# Editing a minibinder against a Paenibacillus sigma subunit

The target is an RNA polymerase sigma subunit from Paenibacillus, or possibly one domain of it. The site is a mostly helical surface with an adjoining loop that carries a tryptophan.

Target sequence: MGSVKIDIHEKDRKYTQTYALNTPKGVARLLRDRYRIAERRFKGDTAASDILIDLSSAIESAGLTQRQAEALALVHGKWQLTHQEAAKVMGVGRRSVTQFVNEVYGKLAAIYKRWNYGEIIVEYTETEGERDIER

Starting minibinder, 91 residues: NNKKIEKILKALLKLIKELKKIVIEIAKKNGYSESQIEDILDMFEAPEFILEILLMMAKNGKGTEKQVKDVIKFIIRVIRFILKKLKKRNQ

This is the structural model for those sequences.
């Protein structure tokens, strides 16, 4: 008796996400998925740890202004505020928040380009992470 | 005067750290789960990050009084936002 057949009633849907970290768009995608990647560390994914360590190093190297750092922390922190919500917290207009985060993406992409980073490809499954329905 | 700015930023960072400790103690006494406590701790991430950046700037001679004024306004606004979020969840 080498295996047990379990009733397969759960569907695994896999998809890949590409992060072209030498581009602002790829950085924006990485920051969007930052905490999904963080969850993979708790499942023993050492590549996820490397990605997050490098992200932290890039942020430290980017020379962000105070406003850029505020926008990064609000929009791409654990709260994941909309640009409008972040604008209210920062006391600025929504377009200013959008400008600040775009500047962050550009600064981080420049760091990754200097490090000779290219694409990072991560495979996700639909049943892997539970989604918090928070709003 | 960067030394004065550095002292103020250190005091603000200490204040944030003390508020975290107090909030954690209250949450544990009132039976909050580990998940709820982690959410509370995450609420302080933004002000701590900003204060650490500004403190490093002040140590490197690049601190300004405007930075201190702006970060205090930012902290107050973040705290108000956090309290509003806690109030909604307390239903």
């Amino acid at each position: 008796m080498g295996s047990v057949k379990i009733d397969i009633h759960e569907k695994d849907r896999k998809y890949t996400q590409t992060y072209a970290l030498n581009t602002p768009k790829g950085v924006a995608r990485l920051l969007r998925d930052r905490y999904r990647i963080a969850e993979r560390r708790f499942k023993g994914d050492t590549a996820a740890s490397d990605i997050l360590i490098d992200l932290s190093s890039a942020i430290e190297s980017a020379g962000l202004t105070q406003r850029q750092a505020e926008a990064l922390a609000l929009v791409h922190g654990k709260w994941q505020l909309t640009h409008q919500e972040a604008a209210k917290v920062m006391g600025v207009g929504r377009r200013s928040v959008t400008q600040f985060v775009n500047e962050v993406y550009g600064k981080l992409a420049a760091i990754y380009k200097r490090w000779n980073y290219g694409e990072i490809i991560v495979e996700y499954t639909e049943t892997e992470g539970e989604r918090d329905i928070e709003r | 005067n960067n030394k004065k700015i550095e002292k103020i930023l250190k005091a603000l960072l200490k204040l944030i750290k003390e508020l975290k400790k107090i909030v954690i103690e209250i949450a544990k006494k009132n039976g909050y789960s580990e998940s709820q406590i982690e959410d509370i701790l995450d609420m302080f991430e933004a002000p701590e990050f900003i204060l650490e950046i500004l403190l490093m700037m002040a140590k490197n001679g690049k601190g300004t009084e405007k930075q201190v004024k702006d970060v205090i306004k930012f902290i107050i606004r973040v705290i108000r936002f956090i309290l509003k979020k806690l109030k909604k969840r307390n239903q």

All structures and binding effects here are computed; none comes from a bench measurement.

On the binder's helix 2, Phe49, Ile50 and Leu54 cover target Ile59, Gln66, Ala69, Glu70 and Ala73, while Asp42 and Met43 meet the target loop at Lys78 and Trp79. On helix 3, Phe74, Arg77, Val78, Phe81 and Ile82 lie along target Glu70, Leu74, Trp79, Leu81 and Val89. Each round edits the current lead, the best design so far, and is compared with it.

## Round 1: D42E, F49V and K85E

With D42E, F49V and K85E, predicted affinity is lower. In the current lead, Asp42 forms a salt bridge with target Lys78, Phe49 rests against target Ile59 and Ala73, and Lys85 has no steady partner. A longer acid or a smaller hydrophobic group might fit less well, but the variant has no reliable pose and the effects cannot be separated.

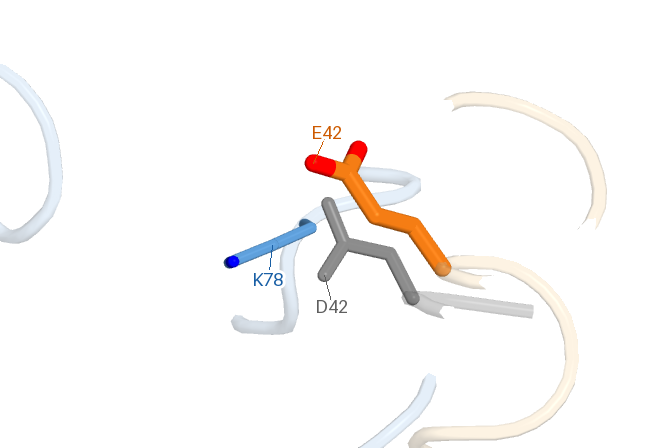
D42E beside target Lys78, with the old side chain gray, the new one orange and the target blue. Only one of the repeated predictions is pictured each time, with dashes for its possible hydrogen bonds; the discussion ignores those that don't recur across predictions.

## Round 2: R77Q

R77Q scores below the current lead. Binder Arg77 lies against target Val89, probably using the aliphatic stretch of its long side chain. Glutamine offers less reach and no charge. Either could matter, though the variant's placement is too uncertain to tell.

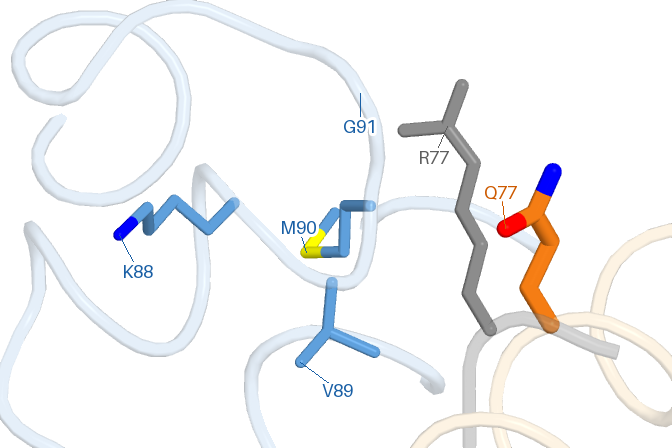
R77Q near target Lys88, Val89 and Met90.

## Round 3: A46R

A46R brings a large predicted loss. Binder Ala46, on helix 2, only grazes target Ala73 and Leu74. Light contact need not mean spare room: a methyl group may be all that fits where helices approach closely. No dependable pose emerges with arginine, so crowding remains an inference.

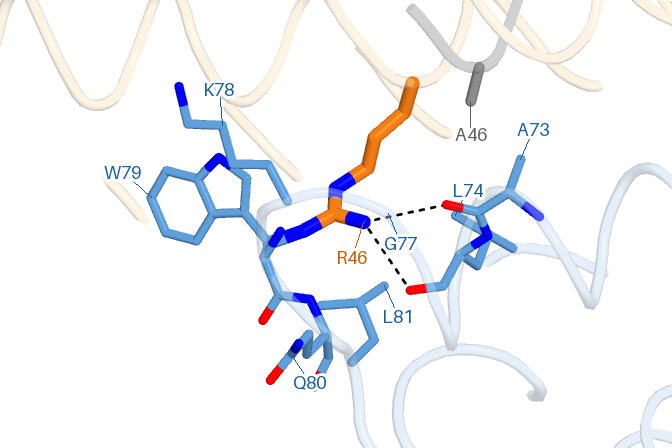
A46R with target Ala73, Leu74 and the loop from Gly77 to Leu81.

## Round 4: I50Y

I50Y is predicted to weaken binding. Binder Ile50 sits against target Ala69 and Glu70, on the face of a helix. A rigid aromatic ring may be too bulky there, although the variant cannot be placed well enough to show this.

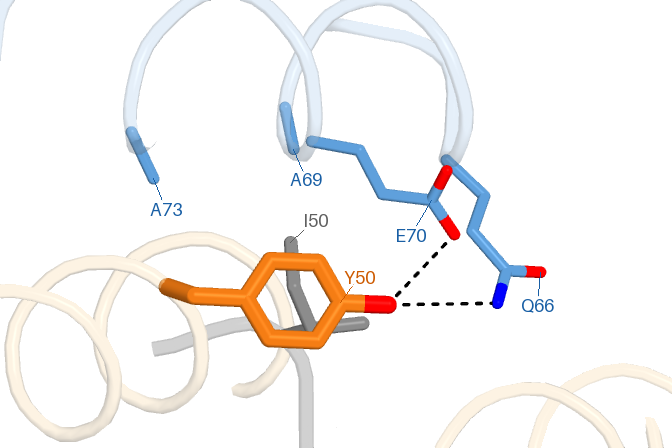
I50Y facing target Gln66, Ala69, Glu70 and Ala73.

## Round 5: F44K, A46T and F74L

The modelled interaction gets much weaker with F44K, A46T and F74L. Binder Phe44 originally brushes target Trp79, Ala46 approaches target Ala73 and Leu74, and Phe74 covers target Glu70 and Leu74. The edits remove aromatic surface and add a branched side chain at position 46. With no trustworthy pose, the loss belongs only to the combination.

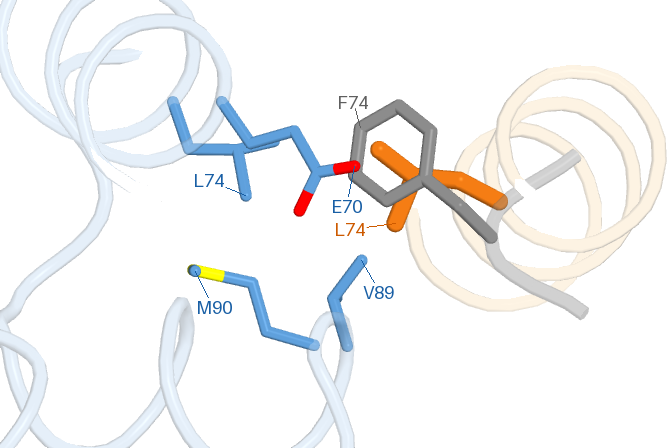
F74L among target Glu70, Leu74, Val89 and Met90.

## Round 6: I82W

I82W gives a large predicted gain and is carried forward in the current lead. At this helix 3 position, both isoleucine and tryptophan contact target Trp79. The broad indole plausibly buries more of that loop tryptophan. Binder Ile53 also gains contact with target Ala69, suggesting that helix 2 settles a little differently.

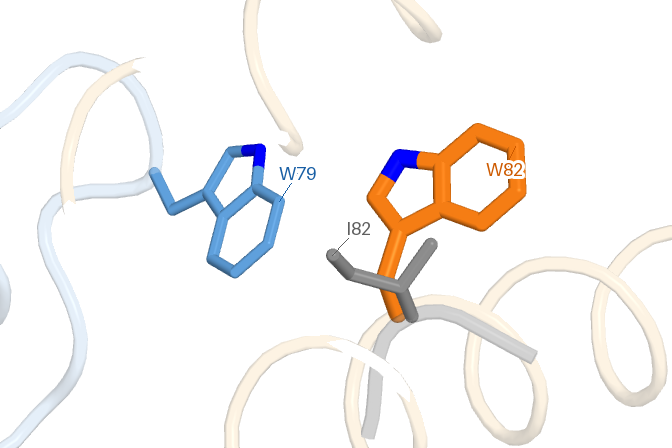
I82W next to target Trp79.

## Round 7: A46N

Predicted affinity is far lower with A46N. Where alanine skims target Ala73, asparagine also approaches target Leu74 and Gly77, without firm contact. Binder Phe49 meanwhile loses target Ala69. As with arginine, added bulk and polarity may keep helix 2 from seating closely.

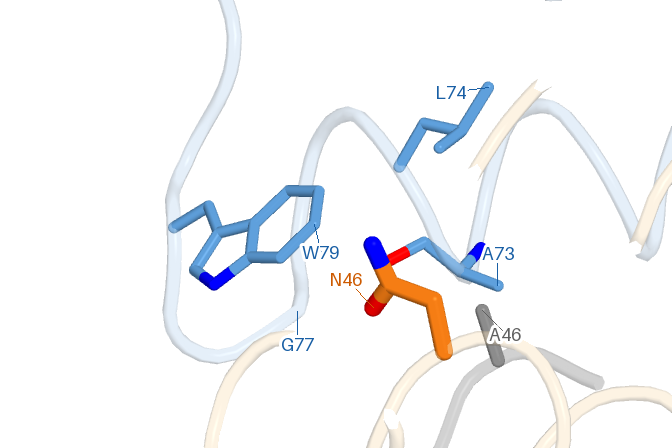
A46N near target Ala73, Leu74, Gly77 and Trp79.

## Round 8: M57Q

M57Q leaves predicted affinity about the same and is not kept. Binder Met57, on helix 2, makes glancing contact with target Leu64, whereas glutamine hydrogen-bonds to that residue's backbone. Binder Ile53 loses its contact with target Ala69, so the changes may offset each other.

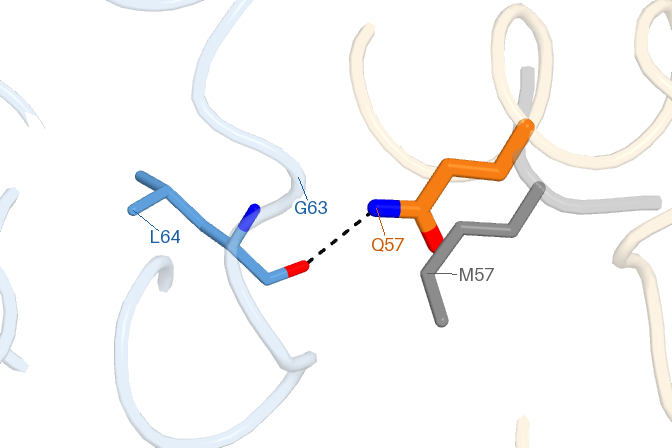
M57Q beside target Gly63 and Leu64.

## Round 9: A46E, I50M and F81R

Together, A46E, I50M and F81R score far below the current lead. Glutamate puts charge and bulk where alanine approaches target Ala73, and methionine replaces the isoleucine over target Ala69 and Glu70. Arginine replaces a ring nestled among target Trp79, Leu81 and Val89. Both new charges seem ill suited to nonpolar neighbours, but the binding mode is unresolved and no edit is isolated.

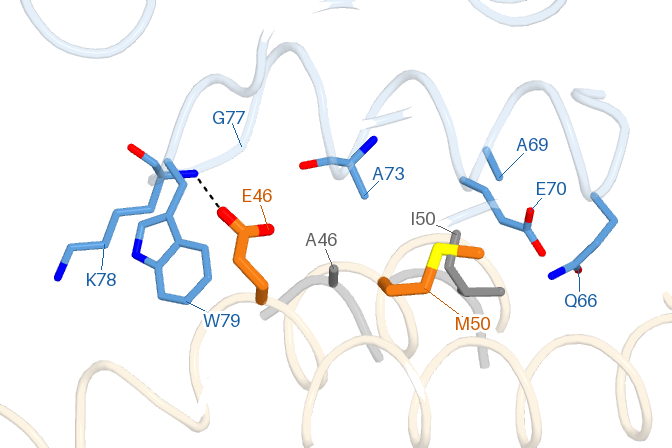
I50M and A46E with target Ala69, Glu70, Ala73 and the loop from Gly77 to Trp79.

## Round 10: D39F, N60K and K62R

D39F, N60K and K62R are predicted to strengthen binding, and all three enter the current lead. Binder positions 39 and 60 lie on helix 2, and 62 in the following loop. None touches the target steadily before or after, and the salt bridge from binder Asp42 to target Lys78 disappears. The contacts do not explain this gain.

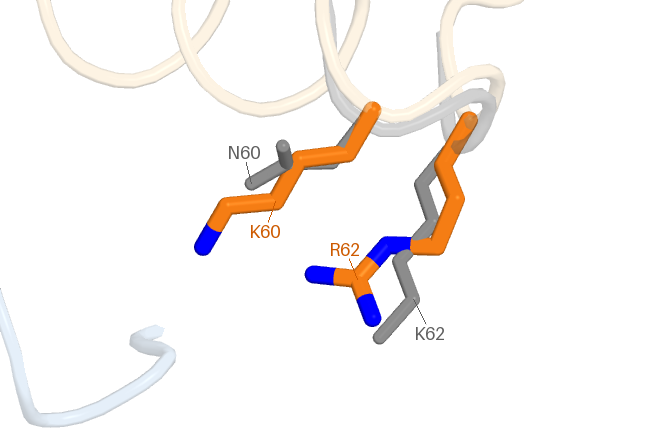
N60K and K62R, with no target residue near enough to draw.

## Round 11: I50Y, F74K and K85L

A large predicted loss follows I50Y, F74K and K85L. Tyrosine again replaces the isoleucine over target Ala69 and Glu70, and lysine replaces the ring over target Glu70 and Leu74. Binder Lys85, which now lies along target Trp79, becomes a shorter leucine. The variant lacks a reliable pose; I50Y is a suspect from round 4, but the others may contribute.

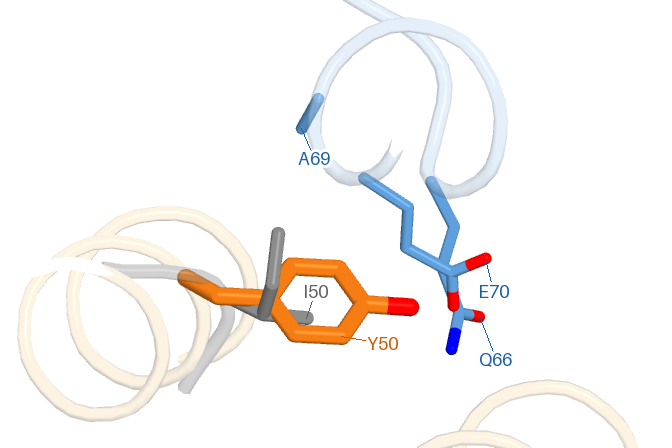
I50Y laid onto the earlier design's pose, beside target Gln66, Ala69 and Glu70.

## Round 12: A46N

On the updated lead, A46N again makes the modelled interaction much weaker. Asparagine keeps alanine's faint contact with target Ala73 and Leu74 and also brushes target Trp79. Binder Glu45 loses its hydrogen bond to the backbone of target Lys78, while binder Met57 and Lys85 leave target Thr65 and Trp79, respectively. Such scattered losses suggest that crowding here shifts the whole binder.

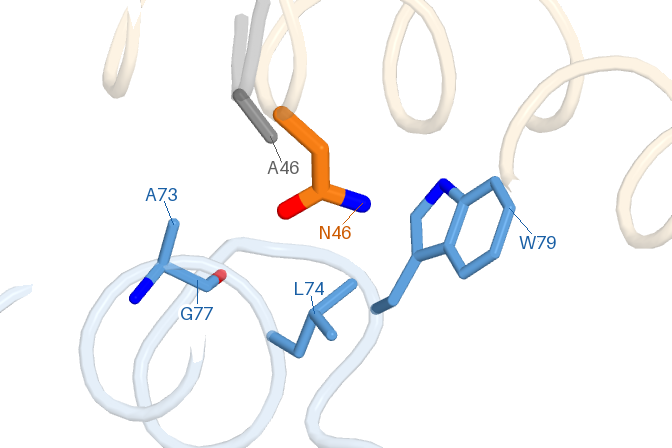
A46N surrounded by target Ala73, Leu74, Gly77 and Trp79.

## Round 13: I50Y

I50Y alone scores far below the current lead. Tyrosine still contacts target Ala69 and Glu70, but binder Phe49, Leu54 and Met57 lose target Ala69, Gln66 and Thr65, respectively. Binder Phe49 reaches target Arg34, and binder Asp70 and Arg77 gain hydrogen bonds to target Gln66 and the Met90 backbone. The ring seems to tilt helix 2, at a cost the new contacts do not repay.

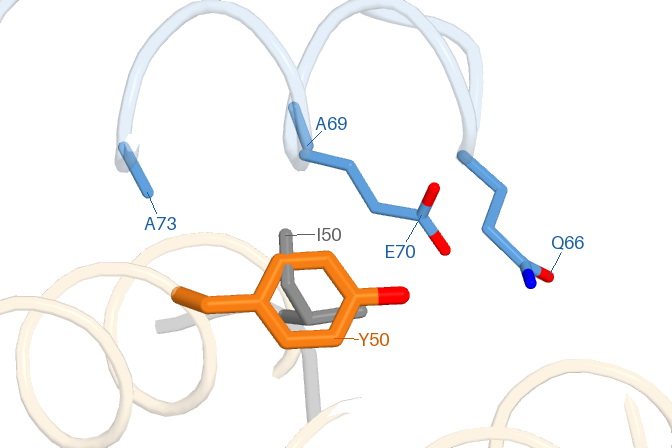
I50Y against target Gln66, Ala69, Glu70 and Ala73.

## Round 14: Q67L, V71E and F74L

Predicted affinity is much lower with Q67L, V71E and F74L, all on helix 3. Binder Gln67 and Val71 sit at the fringe of target Gln66, while Phe74 covers target Glu70 and Leu74. The new contacts cannot be modelled with confidence. F74L also accompanies the large loss in round 5, which suggests that the ring matters, though neither round isolates it.

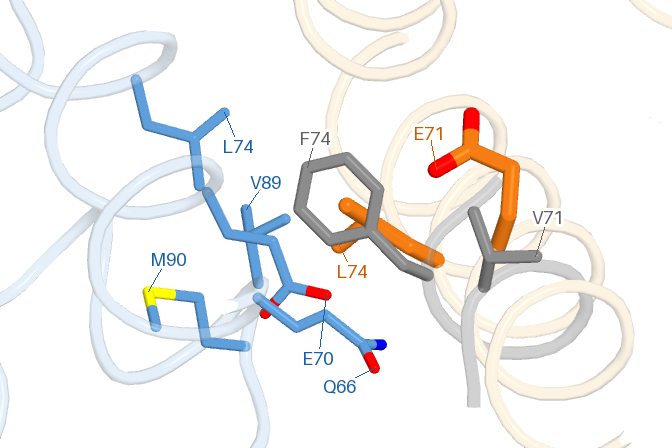
F74L and V71E near target Gln66, Glu70, Leu74, Val89 and Met90.

## Round 15: I50M

I50M scores about level with the current lead, which keeps isoleucine. Methionine preserves contact with target Ala69 and Glu70. Binder Asp42 regains its salt bridge with target Lys78 and binder Gln67 engages target Gln66, while binder Ile53, Met57 and Lys85 lose contacts. A flexible hydrophobic chain apparently adapts to this surface better than tyrosine does.

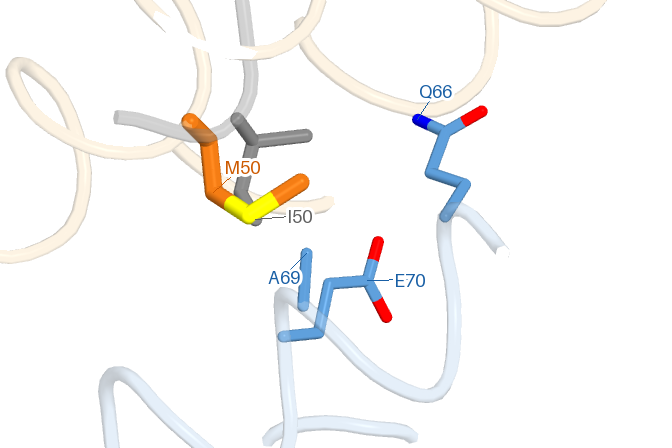
I50M beside target Gln66, Ala69 and Glu70.

## Round 16: F74Y

F74Y is predicted to weaken binding. Tyrosine retains target Glu70 and Leu74, reaches target Met90 and hydrogen-bonds to the Glu70 backbone. Other contacts appear too, including binder Phe39 on target Trp79. However, binder Val78 and Phe81 come off that tryptophan, and binder Arg77 loses its hydrogen bond to the backbone of target Lys88. Accommodating the hydroxyl may pull helix 3 from more valuable contacts.

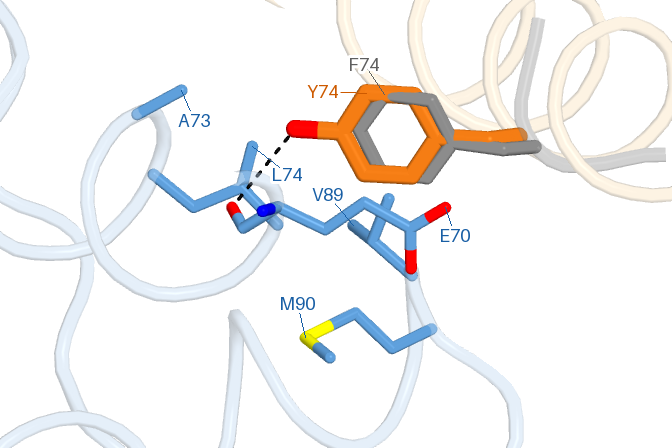
F74Y among target Glu70, Ala73, Leu74, Val89 and Met90.

## Round 17: E45S, M57I and D70Y

E45S, M57I and D70Y produce a large predicted loss. Binder Glu45 lies against target Gly77 and Lys78, hydrogen-bonding to target Tyr35 and the Lys78 backbone; serine merely grazes target Trp79. Binder Ile57 trades methionine's contact with target Thr65 for a faint one with Leu64. Binder Tyr70 engages target Arg67, where aspartate only skimmed Gln66, and binder Lys85 leaves target Trp79. Losing the glutamate's network is a plausible cause, but it is not tested alone.

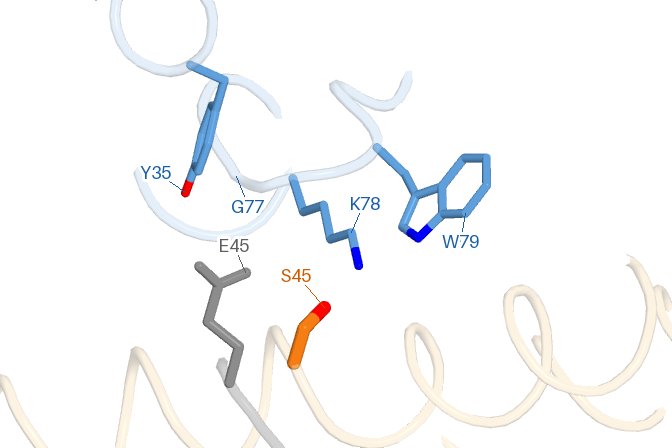
E45S near target Tyr35, Gly77, Lys78 and Trp79.

## The final design

The best design is the round 10 variant, carrying I82W, D39F, N60K and K62R. Its predicted affinity is far higher than that of the start, and its interface is modelled with confidence.

Final sequence: NNKKIEKILKALLKLIKELKKIVIEIAKKNGYSESQIEFILDMFEAPEFILEILLMMAKKGRGTEKQVKDVIKFIIRVIRFWLKKLKKRNQ

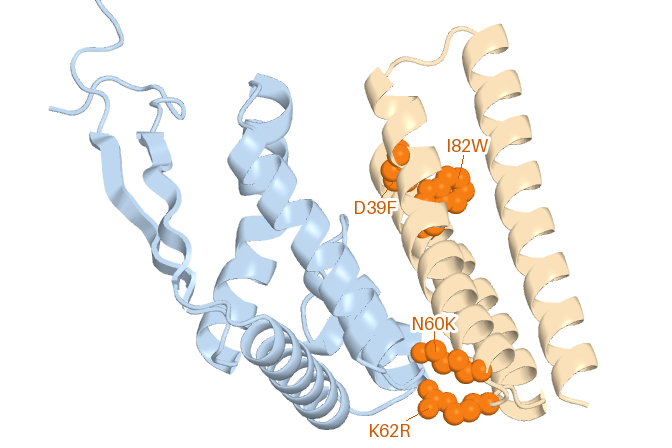
The final complex, with the target pale blue, the binder pale orange and side chains that differ from the start as orange spheres.

## What this target wants

The predictions favor broad hydrophobic cover around target Trp79. Tryptophan at binder position 82 is the only gain traced to a single edit, and it joins binder Val78, Phe81 and Lys85 there. Elsewhere on helix 3, phenylalanine is preferred to tyrosine at 74, and arginine to glutamine at 77.

On helix 2, the predictions favor a close fit: tiny alanine at 46, and isoleucine or methionine at 50, with Phe49, Ile53, Leu54 and Met57 extending the hydrophobic face. Binder Glu45 supplies hydrogen bonds to target Tyr35 and the Lys78 backbone, although its separate contribution is untested.

They argue against larger polar or charged residues at binder position 46, tyrosine at 50, and new hydrogen bonds that come at the expense of packing around target Trp79.